Biochemist: The target is the N-terminal domain of a TrmB-type transcription regulator from Candidatus Pacearchaeota. Its sequence: MILKQDLVKRIKDHFNLNIYETKVWLALLSKGLASAGEIAEISGVPRSRTYDVLESLEKRGFAIVRIGKPVKYISVKPTEVIEKMKSETLSSAQEKVKSLGDLKGTQEYTELEELHNTGISPIKAHDITGSLKGRSNILAKMRELLDNSEREVLICTSISDFEDKSRILLPSIEKLLKDNKKVRLALSGNQDKIKKLSSKFNLKVKSVDSNARLFISDKTQALMMITPEQSEEEIGVWLSAPFFTESLSHILEKTIKN
The binder is an 81-residue minibinder, and this is the starting design: DDLEEELKELDKEAEKLLKSAEKAISAALEIIKNNKGNGDTKEAIAILAAIAAYVYQLLQQYKKTKAKLLKKIKKDDDDDD

Backbone model:
């Protein structure tokens, strides 16, 4: 029997078999009961490899050996093979999940945590910076910056940019206010929209004449947008540089007073 | 009197911003010097652009704020805007 190459490739991937295993199994399925010699002829797999493949398939539950002269192999129903594979996959996944969960109690995990902490040490953290490309990456960093703030957040941007990012900004600001953290908003643009936002949060929102799009956490970390608003690809720069970020924050605060 | 102290504090913060910007720019330039022809050079250029843009923009705000404070000192609260 000449097996279709497309069928062999599709079955191979679904059942986690190699090419020879797939050809032998399909040949056995077509016969239902066959000797190794018959399977080798049908599958086109060399006889020496057919014996080894049939033994492997039997151990994995794709075939049943029938003792006799000659020895023959019986195909297992595909539905039974699928159910066995589902059970084994679930069991293996459960073991892997348990192993990962147990990792937290190991010396290896402690060493990984110490390596990460060393990389964030005050000496190295002063130089941590990076650029971010694309809306998704920028919004993710913005959320992290605001949600991880310990004391205060300063946001200086346009009202239109604020509204564009409101799905991230509004929940984060509400959480900060609930946790009694300081939130300062300095917004440019439409004054009526700024006043509505100020009323919504019961906050004094400063109106500024600036093109800045700047998000500062605890005076130690800043996200600075460097592309124009509404750019097709947004680019921002993130800095964890306390001396510069503190200076940036202080001058900004002095220039946005009424 | 209070206005003059506010002006002195504003000038002091502008000097701090310039000083810290010089340090940040120097660090970014060292990255560029040491990383010829790889992705870190593009990232360092983006960092330099961000620092320069925001320092420039905040210095413009400082100049405007300083001008407003000087007007108030001359006119005792007669502020045109």
């Amino acid at each position: 029997m000449i097996l279709k190459q497309d069928l062999v490739k599709r079955i191979k991937d679904h059942f986690n078999l190699n090419i020879y295993e797939t050809k032998v199994w399909l040949a056995l399925l077509s016969k239902g009961l066959a000797s190794a010699g018959e399977i080798a002829e049908i599958s086109g797999v060399p006889r020496s490899r057919t014996y080894d493949v049939l033994e492997s398939l039997e151990k994995r539950g794709f075939a049943i050996v029938r003792i006799g002269k000659p020895v023959k192999y019986i195909s297992v129903k595909p539905t039974e093979v699928i159910e066995k594979m589902k059970s084994e996959t679930l069991s293996s996944a459960q073991e892997k999940v348990k192993s990962l969960g147990d990792l937290k109690g190991t010396q290896e995990y402690t060493e990984l945590e110490e390596l990460h902490n060393t990389g964030i040490s005050p000496i190295k953290a002063h130089d941590i910076t990076g650029s971010l490309k694309g809306r998704s990456n920028i919004l993710a960093k913005m959320r992290e910056l605001l949600d991880n703030s310990e004391r205060e957040v300063l946001i200086c941007t346009s009202i239109s940019d604020f509204e564009d990012k409101s799905r991230i900004l509004l929940p984060s600001i509400e959480k900060l206010l609930k946790d009694n953290k300081k939130v300062r908003l300095a917004l440019s643009g439409n004054q009526d929209k700024i006043k509505k936002l100020s009323s919504k949060f019961n906050l004094k929102v400063k109106s500024v004449d600036s093109n800045a799009r700047l998000f500062i956490s605890d005076k130690t970390q800043a996200l600075m947008m460097i592309t124009p608003e509404q750019s097709e690809e947004e680019i921002g720069v993130w800095l964890s540089a306390p001396f510069f970020t503190e200076s940036l924050s202080h001058i900004l605060e002095k220039t946005i007073k009424n | 009197d209070d206005l003059e102290e506010e002006l002195k504090e504003l000038d002091k913060e502008a000097e701090k911003l310039l000083k810290s910007a010089e340090k940040a720019i120097s660090a970014a330039l060292e990255i560029i010097k040491n990383n010829k022809g790889n992705g870190d050079t593009k990232e360092a250029i983006a960092i330099l652009a961000a620092i320069a843009a925001y320092v420039y923009q905040l210095l413009q705000q400082y100049k405007k704020t300083k001008a407003k404070l000087l007007k108030k000192i001359k006119k005792d609260d007669d502020d045109d805007d």

Structural biologist: Everything we say about binding here, structures and outcomes alike, comes from computation, not from measurement. The modelled site has a greasy helical face on the target, with F243, F244, L248, I251 and L252, and basic K254 and K257 further along. Beside it lie strand residues such as S131, M224 and V237, and loop residues such as S210 and I226. Two binder helices cover it. Helix 1 brings E9, E13 and L17; helix 2 brings E43, I51, Y54, L58 and Q61.

Biochemist: Start with A46L on helix 2. The binder's A46 only grazes the target's S131, I226 and V237. If the variant were built, would it beat the starting design?

Structural biologist: Most likely, yes; better binding is predicted. L46 now rests on the target's I226, probably because leucine offers more greasy surface than alanine. A46L is carried forward.

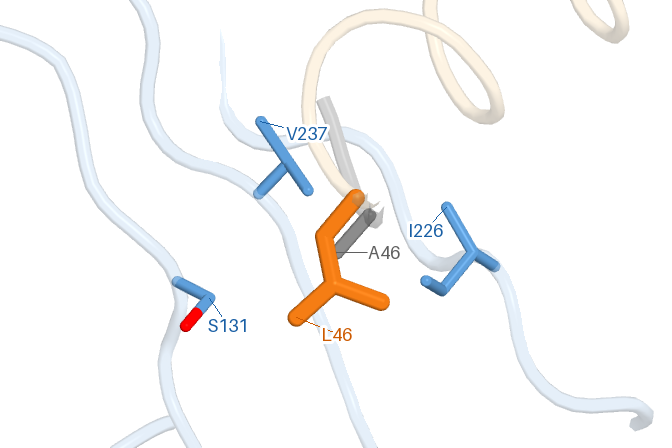
Close-up of A46L with the target's S131, I226 and V237; the old side chain is gray, the new one orange and the target's residues blue. These views use one predicted model apiece and draw its polar contacts as dashes; the text counts only contacts that most of the models share.

Biochemist: Next, E13D on helix 1. E13 lies against the target's H250 and K254. Does the change leave binding better or worse than the current lead?

Structural biologist: Worse, by a large predicted margin. The model no longer places the binder with confidence, so there are no new contacts to read. Aspartate keeps the charge but is shorter, and may not reach as well from this pose. The current lead stays.

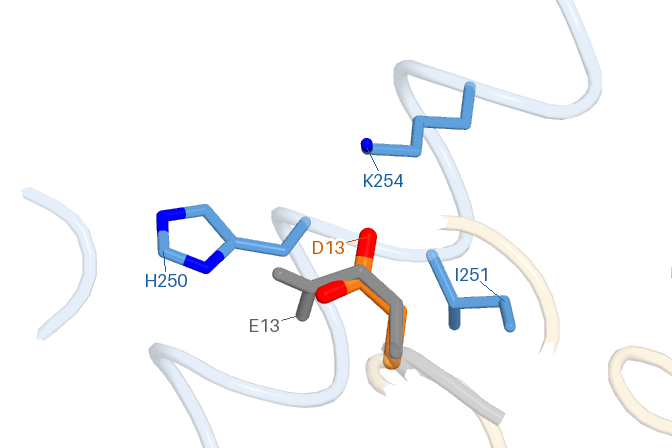
Close-up of E13D with the target's H250, I251 and K254.

Biochemist: Thinking about E13D again, now with E43V and Q61F. E43 hydrogen-bonds to the backbone of the target's S131 and touches G130. Q61 hydrogen-bonds to S210 and T255. Worth it?

Structural biologist: Probably not; binding is predicted to fall far. Again the complex has no trustworthy placement. E13D alone already does this, so E43V and Q61F can't be judged separately, though valine's side chain certainly cannot hydrogen-bond to S131 as E43 does. The lead is unchanged.

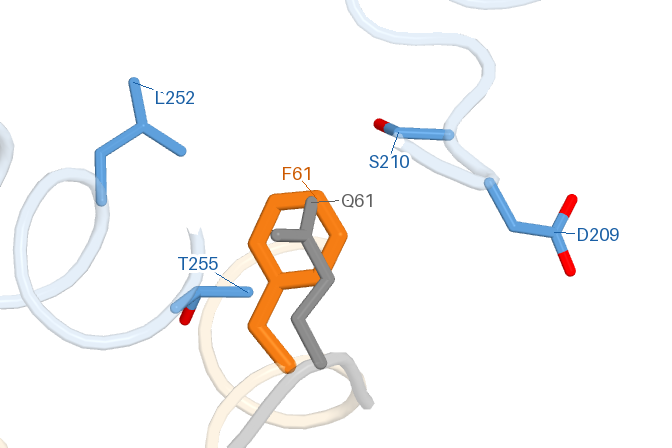
Close-up of Q61F with the target's D209, S210, L252 and T255.

Biochemist: I51V, then, on helix 2. I51 sits against the target's F244. Would that variant beat the current lead?

Structural biologist: Probably not; it would fall well short in the predictions, with the docking lost. Valine is smaller and offers F244 less greasy surface. That accounts for the direction, but hardly for so large a drop. I51 stays.

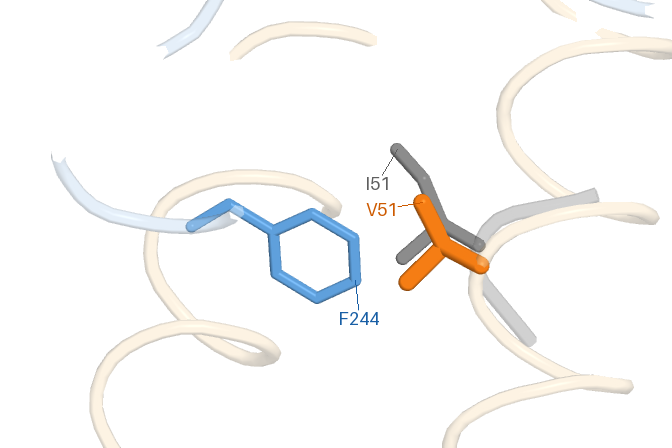
Close-up of I51V with the target's F244.

Biochemist: A triple: L10V, I47L and Q61N. L10 brushes the target's I251, K254 and T255, I47 rests on T129, and Q61 makes those hydrogen bonds to S210 and T255. Better or worse?

Structural biologist: Worse, and by a lot, as modelled. No reliable interface remains. Asparagine is polar like glutamine but shorter, so Q61N may lose reach; still, with all three changed at once, none can be singled out. The lead holds.

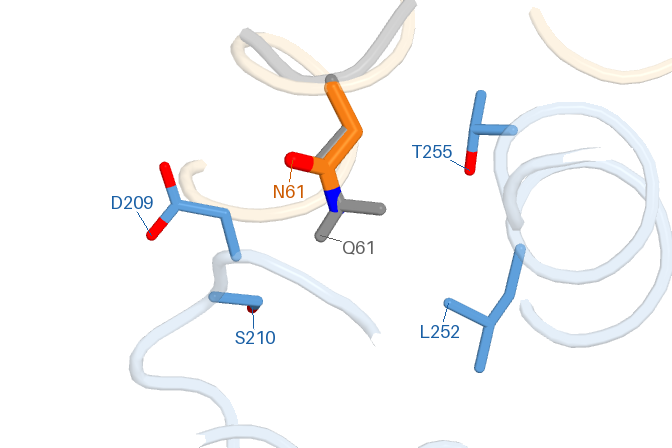
Close-up of Q61N, the variant laid onto the earlier design's pose, with the target's D209, S210, L252 and T255.

Biochemist: What about E13D with D40A? E13 is the residue by H250 and K254, while D40, at the start of helix 2, has no steady contact with the target. Worth it?

Structural biologist: Probably not; a large fall in binding is predicted, and the pose is again uncertain. E13D alone gives the same result, so the shorter acid may be enough to explain it. D40A shows no sign of rescuing it. Neither change is kept.

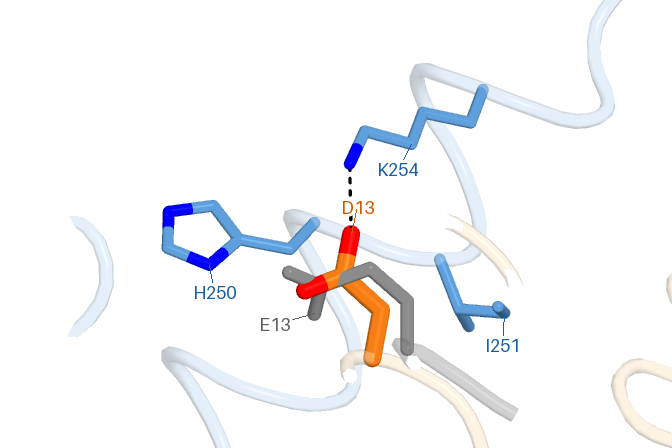
Close-up of E13D with the target's H250, I251 and K254.

Biochemist: K16Q on helix 1. K16 just grazes the target's S247. Assuming it were built, would this variant beat the current lead?

Structural biologist: Probably not; they'd be about even, going by the predictions. Q16 grazes S247 just as K16 did. Losing a positive charge seems to cost little where the contact is so slight. The lead remains as it was, with K16.

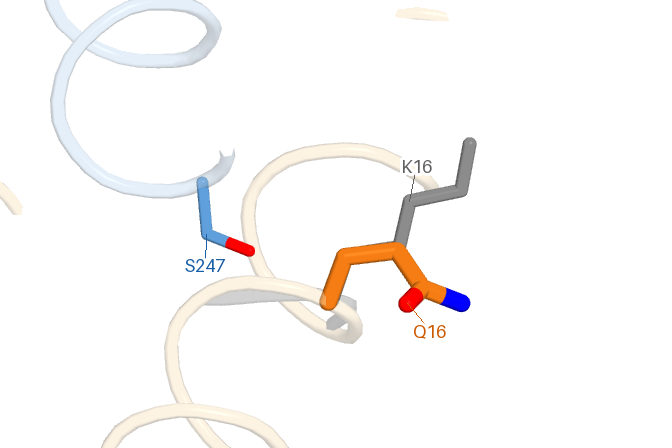
Close-up of K16Q with the target's S247.

Biochemist: Then K16Q together with A53K. A53, on helix 2, has no steady contact with the target. Does the pair leave binding better or worse?

Structural biologist: Better, the predictions say. K53 gains a hydrogen bond to the backbone of the target's I226, and the binder's A50 now touches I226 too, while Q57 gives up its contact with A212. Since K16Q alone is about neutral, the gain probably comes from A53K, whose long polar side chain can reach where alanine can't. Both changes join the lead.

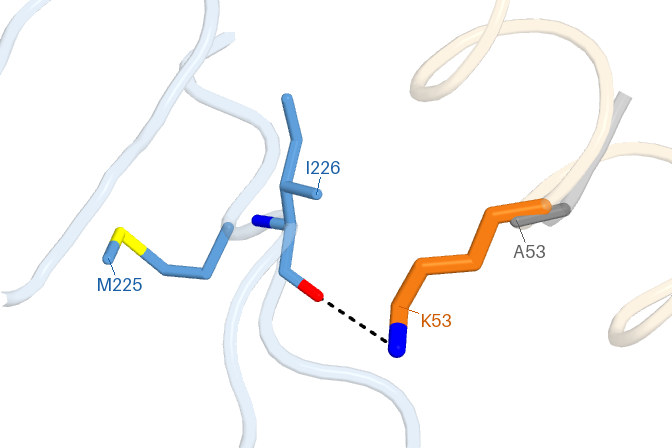
Close-up of A53K with the target's M225 and I226.

Biochemist: Now A14W, K53Y and L58I. A14 barely meets the target's I251, K53 has its new bond to I226, and L58 nestles among L248, I251 and L252. Is that worth it?

Structural biologist: Probably not; binding is predicted to fall, plainly though not drastically. W14 still only brushes I251, and I58 keeps all three of its neighbours. Y53, however, loses the bond to I226 and merely skims N211 and M225. That lost bond is a likely contributor, but the three changes aren't separated. The lead stays.

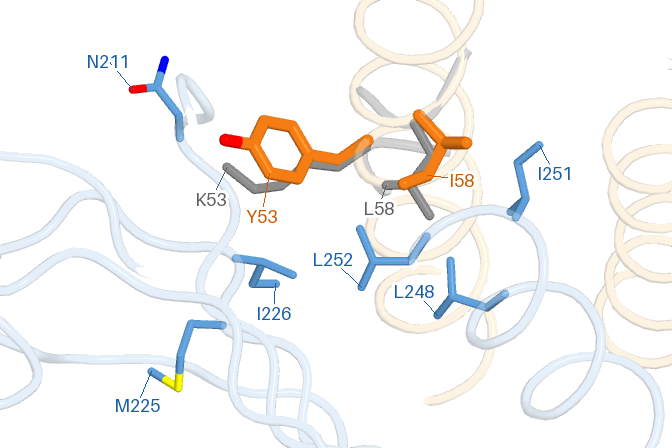
Close-up of L58I and K53Y with the target's N211, M225, I226, L248, I251 and L252.

Biochemist: L17D, E43K and T65D. L17 is buried against the target's S247, L248 and I251, E43 bonds to S131, and T65 touches T255. Would this variant beat the current lead?

Structural biologist: Probably not; it would fall far short, with no dependable pose in the model. L17D puts a negative charge against greasy L248 and I251, which is a poor match. E43K also reverses a charge, and the shares of blame are unknown. Nothing is carried forward.

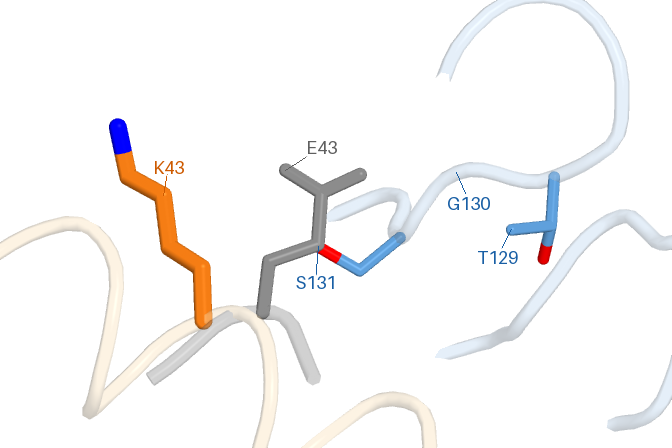
Close-up of E43K, the variant laid onto the earlier design's pose, with the target's T129, G130 and S131.

Biochemist: I47H with V55M, both on helix 2. I47 rests on the target's T129 and V55 on F244. Better or worse than the lead?

Structural biologist: Worse, again by a wide predicted margin, and the interface can't be placed. Histidine is more polar than isoleucine, which may suit this packed spot poorly. Methionine is still greasy, so V55M is harder to read, and the pair isn't separated. The lead keeps I47 and V55.

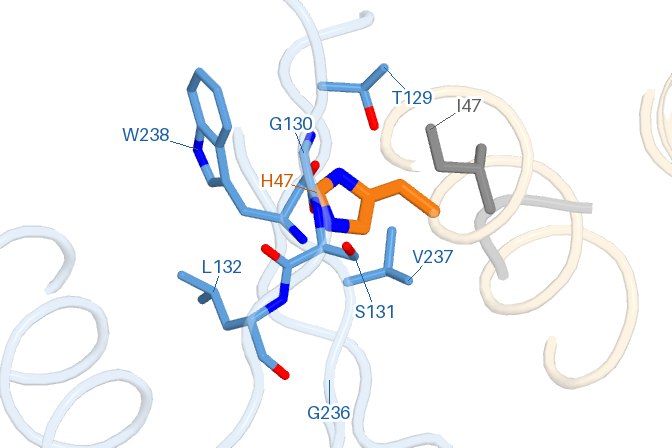
Close-up of I47H, the variant laid onto the earlier design's pose, with the target's T129, G130, S131, L132, G236, V237 and W238.

Biochemist: E9N and Y54R. E9 forms a salt bridge with the target's K254. Y54 lies among A212, R213, L214, M224 and M225, and hydrogen-bonds to the backbone of R213 and M225. Worth it?

Structural biologist: Probably not; binding is predicted to drop sharply, and the pose dissolves. E9N removes the charge that pairs with K254, and Y54R puts a positive charge next to the target's own R213. Either could hurt, and the variant doesn't say which does. The lead stands.

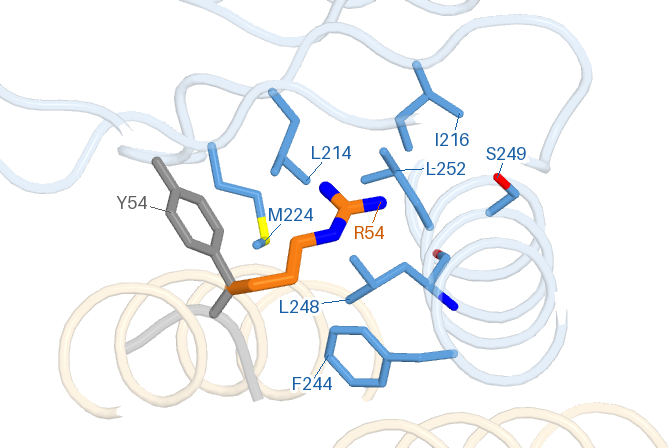
Close-up of Y54R, the variant laid onto the earlier design's pose, with the target's L214, I216, M224, F244, L248, S249 and L252.

Biochemist: A greasier swap there: Y54I, with L17M and K72R. L17 and Y54 have the contacts we've described, and K72 barely meets the target's N258. Would it beat the current lead?

Structural biologist: Probably not; it would fall far short by the model, with no confident docking. Isoleucine can rest on the methionines, but it has no hydroxyl to hydrogen-bond with R213 and M225. That is a fair suspicion rather than proof, as L17M and K72R came along. No change is kept.

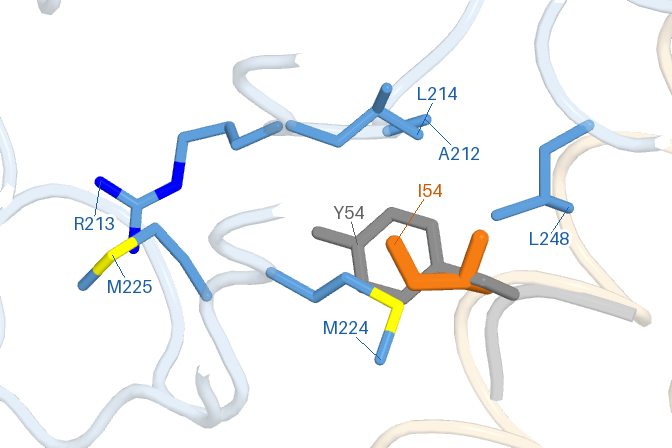
Close-up of Y54I with the target's A212, R213, L214, M224, M225 and L248.

Biochemist: E9A and L58F. That removes E9's salt bridge to K254 and enlarges L58, which sits on the target's L248, I251 and L252. Better or worse?

Structural biologist: Worse, by a large predicted margin, though this time the contacts can be read. A9 hardly meets K254. F58 keeps L58's neighbours and adds L214, but Y54 lets go of L214 and Q61 loses its bonds to S210 and T255. The bulkier ring may be crowding its neighbours. The two changes are tangled here, and the lead stays.

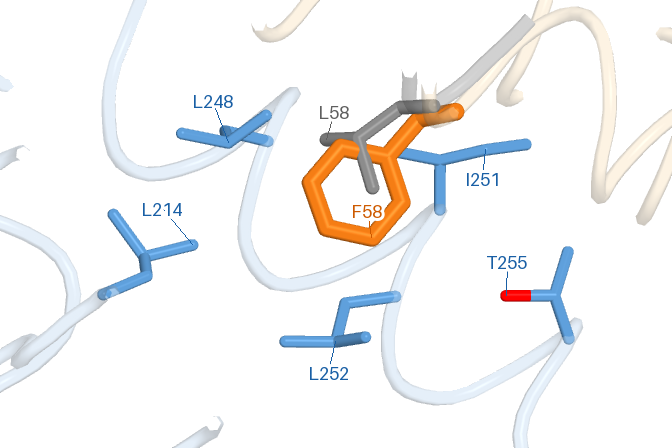
Close-up of L58F with the target's L214, L248, I251, L252 and T255.

Biochemist: So take L58F by itself, with E9 intact and the same greasy contacts at L58. Is that worth it?

Structural biologist: Probably not; a large fall in binding is predicted from this change alone. F58 again gains L214, while Y54 loses it, E43 loses its packing on S131 and Y62 its packing on I251. Crowding by the larger ring fits both variants, though the size of the fall goes beyond what these contacts explain. L58 stays.

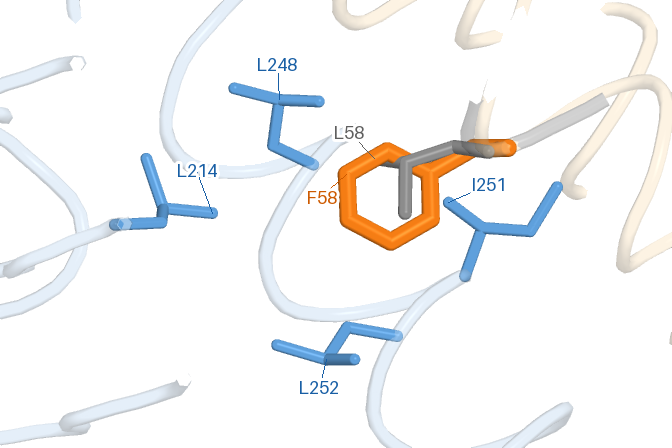
Close-up of L58F with the target's L214, L248, I251 and L252.

Biochemist: E13D once more, with A24I and Q61F. In the current lead E13 lies on the target's H250 and I251, A24 touches F244, and Q61 bonds to S210 and T255. Would this variant beat the lead?

Structural biologist: Most likely, yes, and by a large predicted margin. The whole pose shifts. D13 forms a salt bridge with K254 and a hydrogen bond to H250. I24 stays on F244, and F61 packs among C156, V208, S210, L252 and T255. E6 picks up K254, K257 and N258, while E9 loses its salt bridge. The shift may be what lets the shorter acid work here when it fails in the earlier pose. The three changes share the credit, and all are carried forward.

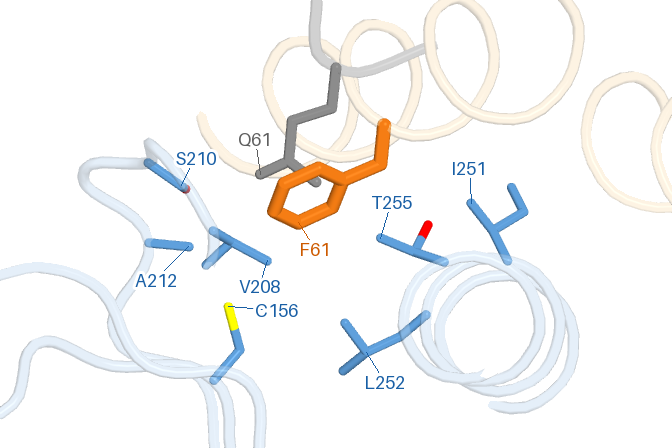
Close-up of Q61F with the target's C156, V208, S210, A212, I251, L252 and T255.

Biochemist: From that lead, D13F, Y54I and Q57M. D13 holds K254 and H250, Y54 has its contacts around M224 and M225, and Q57 hydrogen-bonds to S210. Better or worse?

Structural biologist: Worse, far worse in the predictions, and the placement is lost. All three changes remove side chains that hydrogen-bond to the target, and D13F also removes the charge facing K254. That is a plausible cause, but it can't be pinned on one position. The lead is unchanged.

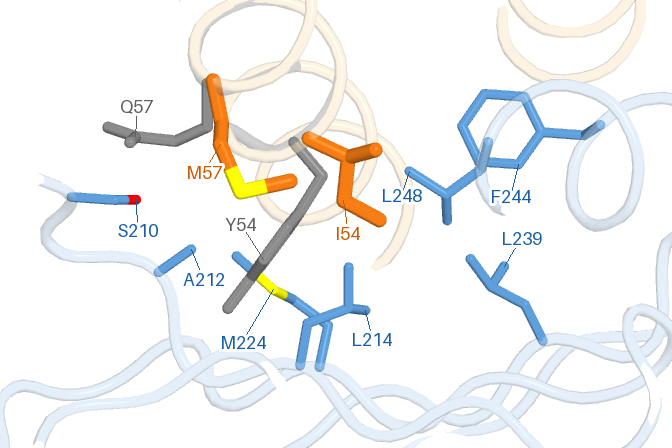
Close-up of Y54I and Q57M with the target's S210, A212, L214, M224, L239, F244 and L248.

Biochemist: Which design comes out best overall, then?

Structural biologist: The one carrying A46L, K16Q, A53K, E13D, A24I and Q61F, predicted to bind far better than the start. Its sequence: DDLEEELKELDKDAEQLLKSAEKIISAALEIIKNNKGNGDTKEAILILAAIAKYVYQLLQFYKKTKAKLLKKIKKDDDDDD

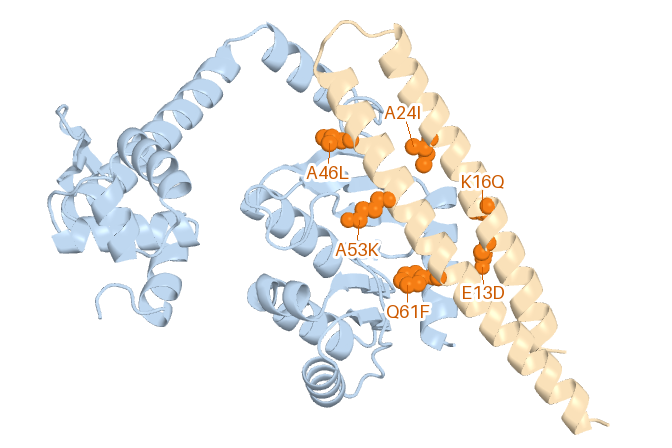
The whole final complex, with the target pale blue, the binder pale orange, and the side chains that differ from the start shown as orange spheres.

Biochemist: So what does this target want from a binder?

Structural biologist: The predictions favor greasy side chains of the right size against the target's helical face. I51 and L58 have the clearest support: trimming I51 to valine or swapping L58 for phenylalanine is costly even alone. L17 belongs to the same surface, but it was only changed in company.

Biochemist: And the polar positions?

Structural biologist: An acid facing K254 looks useful, but its length depends on the pose: E13 suits the earlier one, D13 the shifted one. Y54 seems to want both its ring and its hydroxyl, since arginine and isoleucine each appear only in variants that fail, always with other changes. E43, bonded to S131, is best left alone on similarly mixed evidence. At 53, a lysine reaching the backbone near I226 is favored. Position 46 rewards leucine, and 16 tolerates lysine or glutamine.

Biochemist: What about 61?

Structural biologist: Phenylalanine is favored there only alongside D13 and I24; with E13D and E43V it sits in a failed variant. So the things to avoid are charge against the greasy helix, extra bulk at 58, and lost hydrogen bonds around S131, R213 and M225. And a change that fails in one pose may deserve another look once the pose moves.